# Tuning a minibinder against a Rhodothermus marinus protein

The target is a DNA polymerase beta domain protein region from Rhodothermus marinus: MDPLLSDREALMARLRPVLEARPEVVFALLFGSVARGQATPLSDVDVGIYTEQPLDLPELGGLVNELEQVAGRPVDVVELREALEQWPALAYEAVAHGKLIFCRDEDRWVDFKCRTFLAYFDTEPLRRMMRDAFLERLKKGQLAERRYAGIPPSS

The starting binder is a 67-residue miniprotein: MKYKDFLDGGLSKETFEQMLIVALKAMAKYDDREEIKQAIFDKLKEDYDEDLVLDFIDFVFDQAMPQ

Here is the predicted structure of the unmutated complex.
């Protein structure tokens, strides 16, 4: 067994009871460098939660403290509905590359995944336009070199 | 195929969403990739062109089911 994979599964097993004890948490994901198997001993643990209602500051602080106690290292908690609204690429990262810690409502998990993928796909034309503009500037650099040699650039 | 290609081909965003929900439900129900693909195909071929369904399945597995 790969020790890194065993560490991740052991970590999720320690996190799960803390998260599952809170009925307002519908599902939770481990994501980021730890989920990808790229963590160092200094890496933070990234946890995404989906809650019925946003946690207030005392509830969130209590959750973070308990998670840090069982993890033995810093834990960053992200509310997944907020992440989807503000950072669709972060939400996509969590959904597509994260690991499910637990889920008490499969239909909500499926719905959240669907909304996250669609939001990410909706930004794909913009991301493609930015990529194409970058590649066009590289091509213009080559054509600018050719322009010194008599070849006009294209836009 | 990219997501935009489906829409440019005339598939409404709402229809794409319905197909995606079918795919995600199949992924939640089965663990085996070929079993998931078969479940999606069987469900969607009743309502949609088979070539479209196959293109959709390939897209979804590229985007929604990382290796």
């Amino acid at each position: 067994m790969d020790p890194l994979l065993s560490d991740r599964e052991a970590l999720m097993a320690r996190l799960r009871p803390v998260l599952e004890a809170r009925p307002e948490v519908v599902f939770a994901l481990l994501f980021g460098s730890v989920a990808r198997g790229q963590a160092t001993p200094l890496s933070d643990v990234d946890v995404g939660i989906y809650t019925e209602q946003p946690l207030d500051l005392p509830e969130l602080g209590g959750l973070v403290n308990e998670l840090e106690q069982v993890a033995g290292r810093p834990v960053d908690v992200v509310e997944l509905r907020e992440a989807l609204e503000q950072w669709p690429a972060l939400a996509y990262e969590a959904v597509a590359h994260g690991k499910l810690i637990f889920c008490r409502d499969e239909d909500r998990w499926v719905d959240f995944k669907c909304r996250t993928f669609l939001a990410y796909f909706d930004t794909e034309p913009l991301r493609r336009m930015m990529r194409d503009a970058f590649l066009e500037r590289l091509k213009k650099g080559q054509l600018a070199e050719r322009r010194y040699a008599g070849i006009p650039p294209s836009s | 195929m990219k997501y935009k290609d489906f829409l440019d081909g005339g598939l409404s965003k709402e229809t794409f969403e319905q197909m995606l929900i079918v795919a995600l439900k199949a992924m939640a129900k089965y663990d085996d990739r070929e079993e998931i693909k078969q479940a999606i195909f069987d469900k969607l071929k009743e309502d949609y062109d088979e070539d479209l369904v196959l293109d959709f399945i390939d897209f979804v597995f590229d985007q929604a089911m990382p290796q």

The site is a largely helical surface of the target. Binder helix 2 lays F16, E17, L20, I21 and L24 along a mostly hydrophobic strip formed by the target's C114, F117, L118 and F121. Binder Y3, from helix 1, and F59, Q63 and A64, from helix 4, gather around the strip's aromatic rings. Binder K13 adds a salt bridge to target D122.

All structures and binding outcomes here come from computation, not measurement. Each mutant is built on and compared with the incumbent, the best design so far.

## 1. Y3M and L24M

Binder Y3 rests on target F121, while binder L24 sits against target K113, C114 and F117. With methionine at both positions, the mutant comes out behind in the prediction and has no reliable docked structure. Flexible chains may fill these spots less well than a ring and a branched side chain, though either substitution could be responsible.

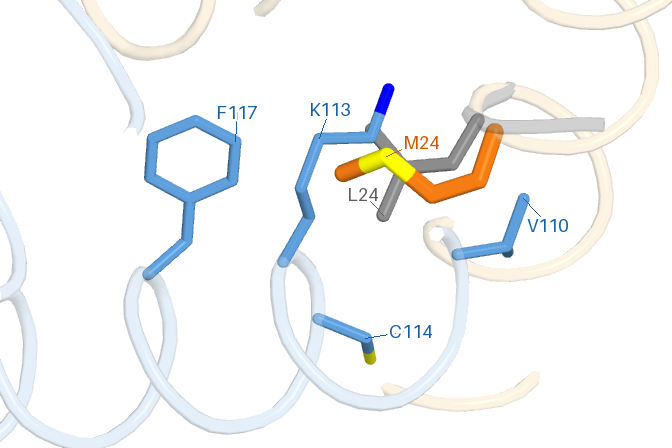
L24M overlaid on the incumbent's pose near V110, K113, C114 and F117, with the old side chain in gray, the new one in orange and target residues in blue. Only one of the repeated predictions is pictured each time, with dashes for its possible hydrogen bonds; some don't hold up in repeat predictions, and the text doesn't count them.

## 2. K25Y and Q63V

On binder helix 2, K25 only grazes target V110. On helix 4, Q63 lies against target F121 and makes a backbone hydrogen bond to target Y92. The mutant is predicted to bind far more weakly, and its placement is uncertain. Valine is a poor helix former and might disturb that bond, but the bulky new tyrosine is also a suspect.

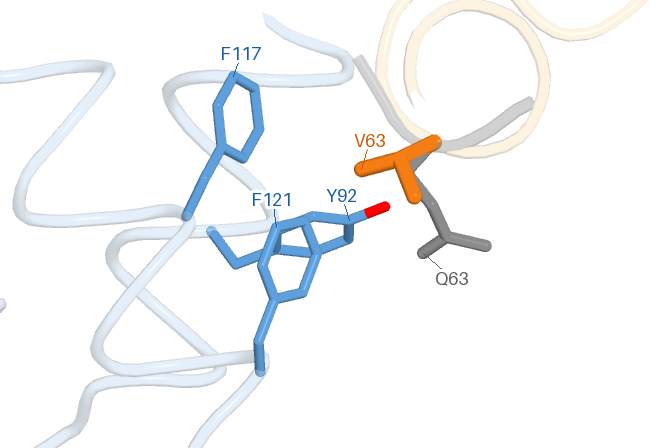
Q63V overlaid on the incumbent's pose, with target Y92, F117 and F121.

## 3. E17R and A28V

Both positions lie on binder helix 2, where E17 contacts target C114 and L118 and A28 just brushes target E106. The pair is predicted to be beneficial, and this mutant becomes the incumbent.

R17 keeps only the L118 contact, while V28 now rests against E106. Valine's extra bulk may fill space at the edge of the site, and the charge reversal at 17 may also help. Their contributions cannot be separated.

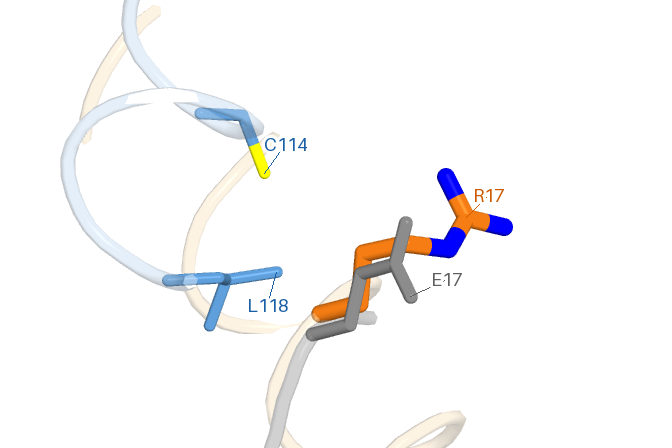
E17R beside target C114 and L118.

## 4. F59W

F59, on binder helix 4, leans on target F121. Enlarging it to tryptophan is predicted to diminish binding. W59 still reaches F121, but binder F16 loses its own contact with that ring. The larger side chain probably crowds a cluster that already fits.

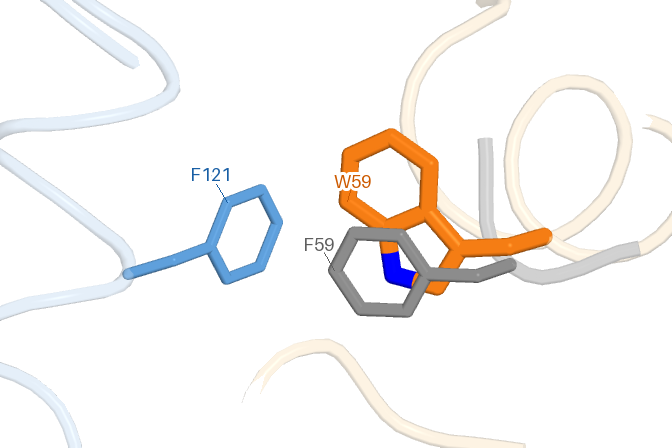
F59W next to target F121.

## 5. Y3N

In the incumbent, binder Y3 covers target L118 and F121. Asparagine here is predicted to be strongly deleterious, leaving no dependable model of the complex. This lone substitution points to Y3 as an anchor: a short, polar side chain presumably cannot cover the same hydrophobic surface.

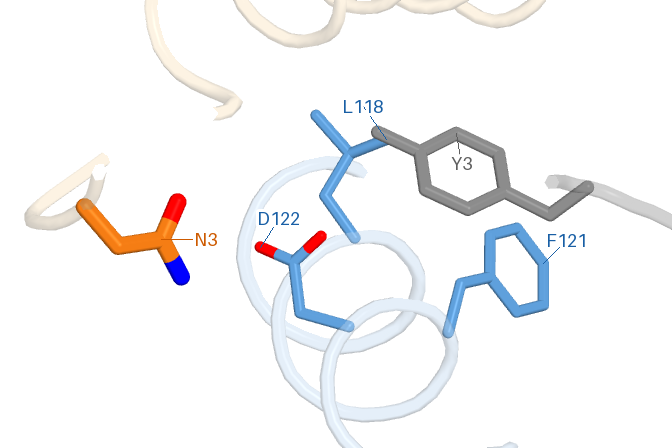
Y3N overlaid on the incumbent's pose, with target L118, F121 and D122.

## 6. A64Y

The methyl group of A64, on binder helix 4, touches target F117. With tyrosine in its place, the mutant falls far behind in the prediction and cannot be docked with confidence. The likely explanation is that the helix lies too close to the target to admit a ring.

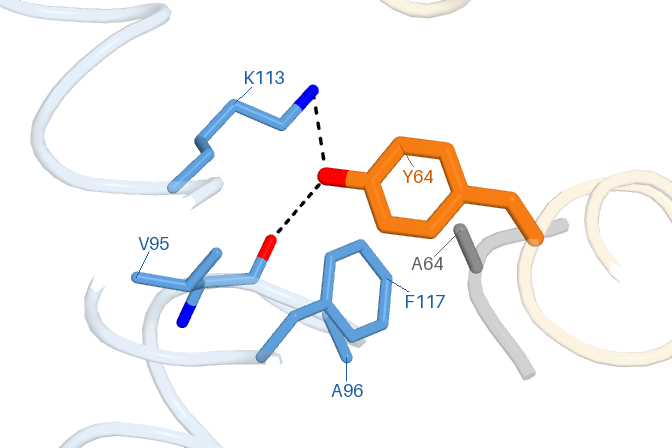
A64Y among target V95, A96, K113 and F117.

## 7. K2Y and F16L

Binder K2, in the N-terminal loop, sits near the like charge of target R128. Binder F16 lies across target L118 and F121. Together the substitutions are predicted to diminish binding sharply, and no convincing pose emerges. Losing a central aromatic ring may outweigh any relief from charge repulsion, although tyrosine at 2 could bring trouble of its own.

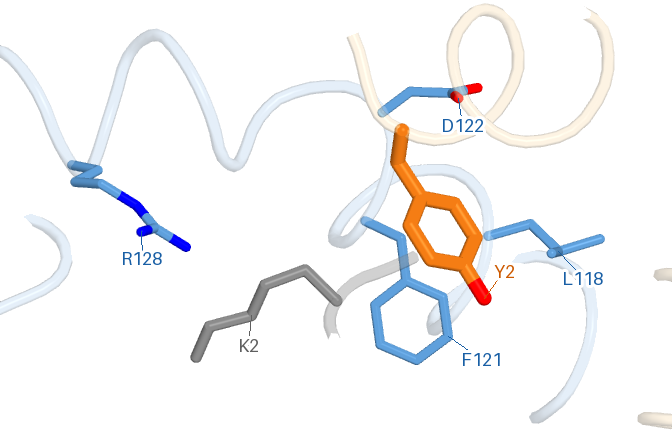
K2Y overlaid on the incumbent's pose, with target L118, F121, D122 and R128.

## 8. R17M and A64L

Binder R17 contacts target L118, and binder A64 contacts target F117. Making both more hydrophobic gives a mutant predicted to bind more weakly.

M17 touches C114 as well as L118, L64 stays on F117, and binder L24 picks up target V110. These added contacts do not explain the decline. Crowding at 64 would agree with mutant 6, but the lost charge at 17 may matter too.

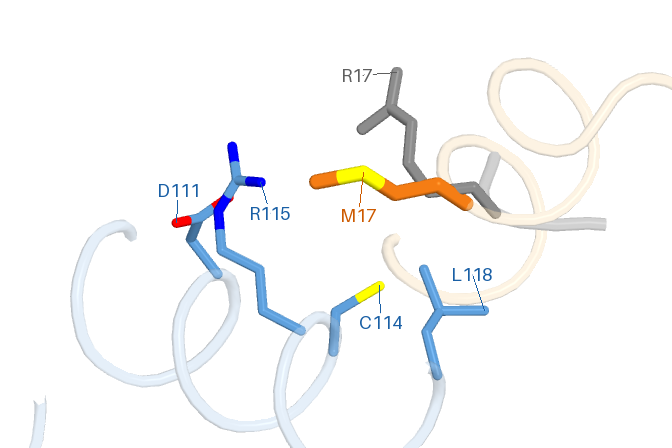
R17M with target D111, C114, R115 and L118.

## 9. Y3F and L20V

These substitutions remove the hydroxyl from binder Y3, which lies on target L118 and F121, and shorten binder L20, which lies on target C114 and L118. The mutant comes out far behind in the prediction, with its position on the target unresolved. Valine may leave a gap in the middle of the interface, or the hydroxyl may matter. Even conservative changes can be costly here.

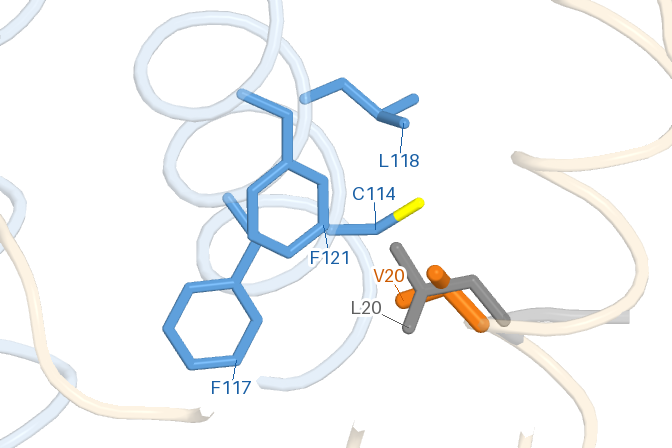
L20V overlaid on the incumbent's pose, with target C114, F117, L118 and F121.

## 10. Y3Q and F16A

Binder Y3 and F16 share the target's L118 and F121. Replacing both rings is predicted to be highly deleterious, and the modelling settles on no trustworthy complex. Glutamine and alanine probably leave much of this hydrophobic patch uncovered.

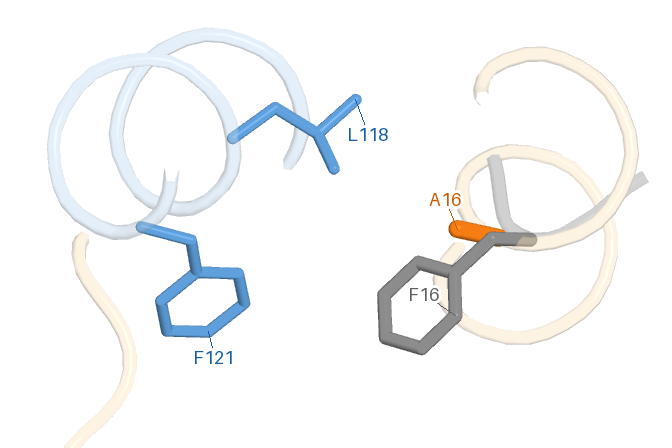
F16A overlaid on the incumbent's pose, with target L118 and F121.

## 11. K13Y and L24N

On binder helix 2, K13 pairs with target D122, and L24 nestles against target K113, C114 and F117. Predicted binding is much weaker, and the binding mode is left uncertain. Tyrosine cannot form the salt bridge, and asparagine brings a polar amide to a greasy spot, so either could account for the loss.

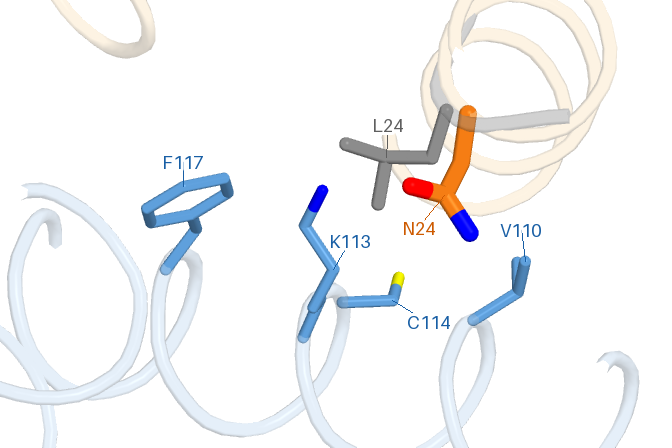
L24N overlaid on the incumbent's pose, with target V110, K113, C114 and F117.

## 12. K2S and K4Y

Binder K2 lies close to the positive charge of target R128, while K4, on binder helix 1, has no lasting contact with the target. This mutant comes out ahead in the prediction and takes over as the incumbent.

S2 hydrogen-bonds to target E124 and R128. Y4 hydrogen-bonds to target D122 and lies against D122, E124 and P125. Serine plausibly relieves repulsion while tyrosine extends the interface with both a ring and a hydroxyl, but neither is tested alone.

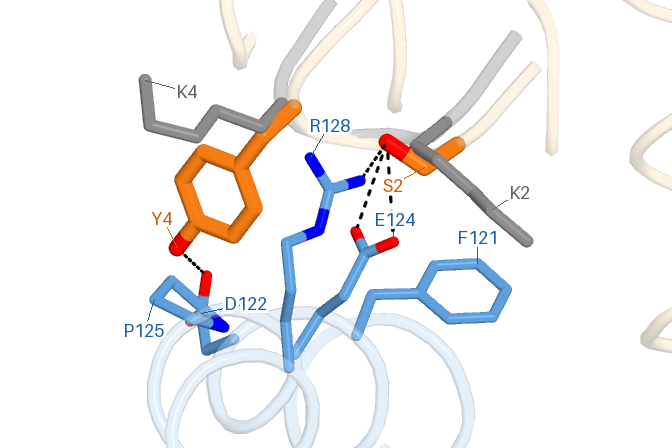
K4Y and K2S with target F121, D122, E124, P125 and R128.

## 13. M27Q

M27, on binder helix 2, makes no consistent contact with the target. Glutamine here is predicted to boost binding greatly, making this mutant the incumbent.

Q27 forms a hydrogen bond to target K113. Glutamine is about as long as methionine, but its amide oxygen is a good partner for lysine's amino group. With nothing else substituted, the gain belongs to this position, and the new bond is its likely source.

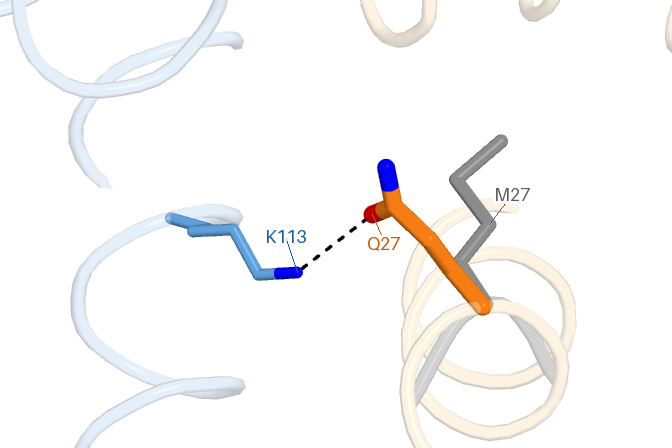
M27Q beside target K113.

## 14. Q27E and P66N

Binder Q27 hydrogen-bonds to target K113, and P66, in the binder's C-terminal loop, rests on target A96 and H97. The combination is predicted to be deleterious.

E27 forms a salt bridge with K113, and N66 trades proline's packing for a hydrogen bond to H97. Both look reasonable, but exposed polar pairs compete with water, and losing proline may loosen the tail. The result does not show that glutamate alone is unfavorable.

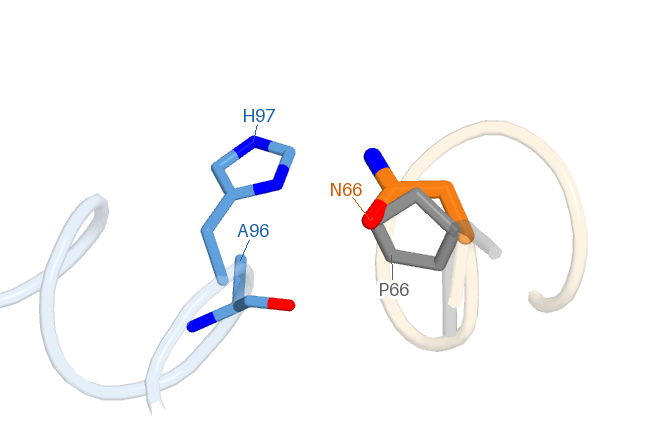
P66N with target A96 and H97.

## 15. L20F and Q27L

Binder L20 sits on target C114 and L118, and binder Q27 holds its bond to target K113. The mutant is predicted to bind much more weakly.

F20 keeps C114 but trades L118 for F117 and F121, while L27 makes no stable contact. At the binder's C-terminal end, Q63 loses its backbone bond to target Y92, and P66 leaves target A96 and H97. The larger ring may wedge that end away, compounding the loss of the K113 bond.

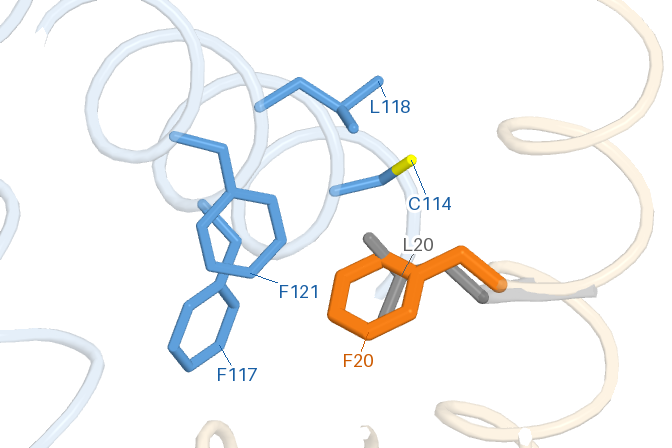
L20F among target C114, F117, L118 and F121.

## 16. Y3T

Binder Y3 now touches target L118, F121 and D122. Threonine in its place puts the mutant far behind in the prediction.

T3 has no persistent contact, and the binder shifts. Its Y4 loses target P125 and the bond to the D122 backbone, and its K13 loses the salt bridge. Binder D8, T15 and F16 instead find target K139, L138 and R131, respectively. As in mutant 5, the tyrosine seems necessary to hold the binder in place.

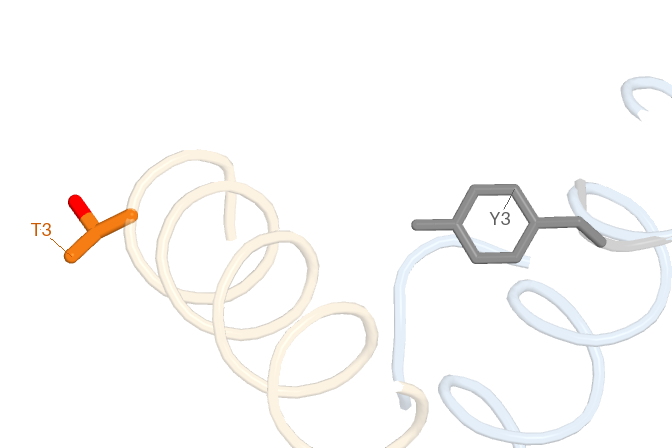
Y3T with the earlier binder overlaid on the mutant's pose, where no target residue is near enough to draw.

## 17. Q63K and A64M

On binder helix 4, Q63 contacts target F121 and makes its backbone bond to target Y92, while A64 touches target F117. The substitutions are predicted to diminish binding.

K63 preserves both interactions, and M64 reaches F121 as well as F117, but binder P66 slips off target A96. Extra bulk at 64 may nudge the tail outward, consistent with the other enlargements there, though lysine could contribute.

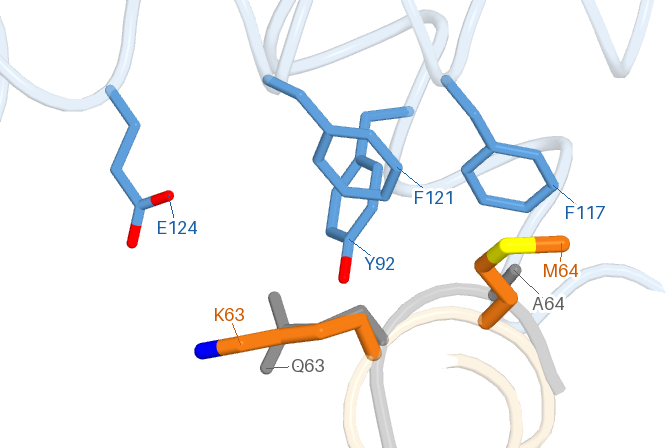
Q63K and A64M with target Y92, F117, F121 and E124.

## What this target wants

The best design overall is mutant 13, which carries K2S, K4Y, E17R, M27Q and A28V: MSYYDFLDGGLSKETFRQMLIVALKAQVKYDDREEIKQAIFDKLKEDYDEDLVLDFIDFVFDQAMPQ

It comes out far ahead of the starting binder in the prediction, with a confidently modelled interface.

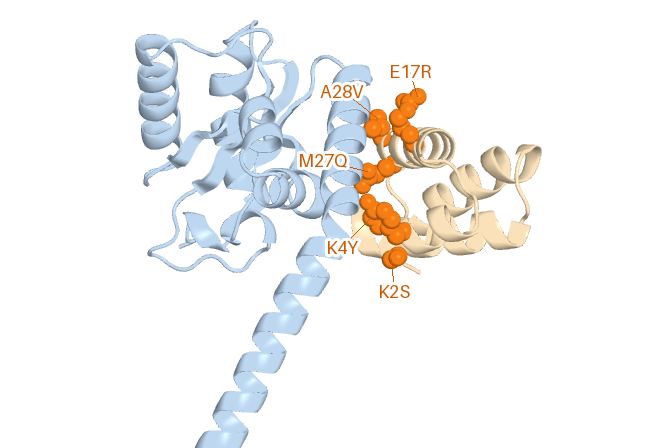
The whole final complex, with the target in pale blue, the binder in pale orange and side chains that differ from the start as orange spheres.

The predictions favor keeping the hydrophobic core over target C114, F117, L118 and F121. On the binder, that means tyrosine at 3, phenylalanine at 16 and 59, leucine at 20 and 24, and a small alanine at 64. The evidence is most direct for 3, 59 and 64, since the others are only changed in pairs.

The predicted gains come around the rim. The clearest is binder Q27, a neutral hydrogen-bond partner for target K113. Binder Y4 against target D122 and P125 is favored together with S2, although the serine's hydrogen bonds are not among the final model's contacts. Binder R17 on target L118 is favored together with V28 on target E106. The best design also retains binder K13 for target D122, Q63 for Y92, and P66 for A96 and H97.

The predictions argue against small polar residues at binder position 3, extra bulk at 59 or 64 and, less certainly, resizing 16 or 20 or making 24 polar. Added contacts are no guarantee here, as several mutants gain some and still come out behind in the prediction.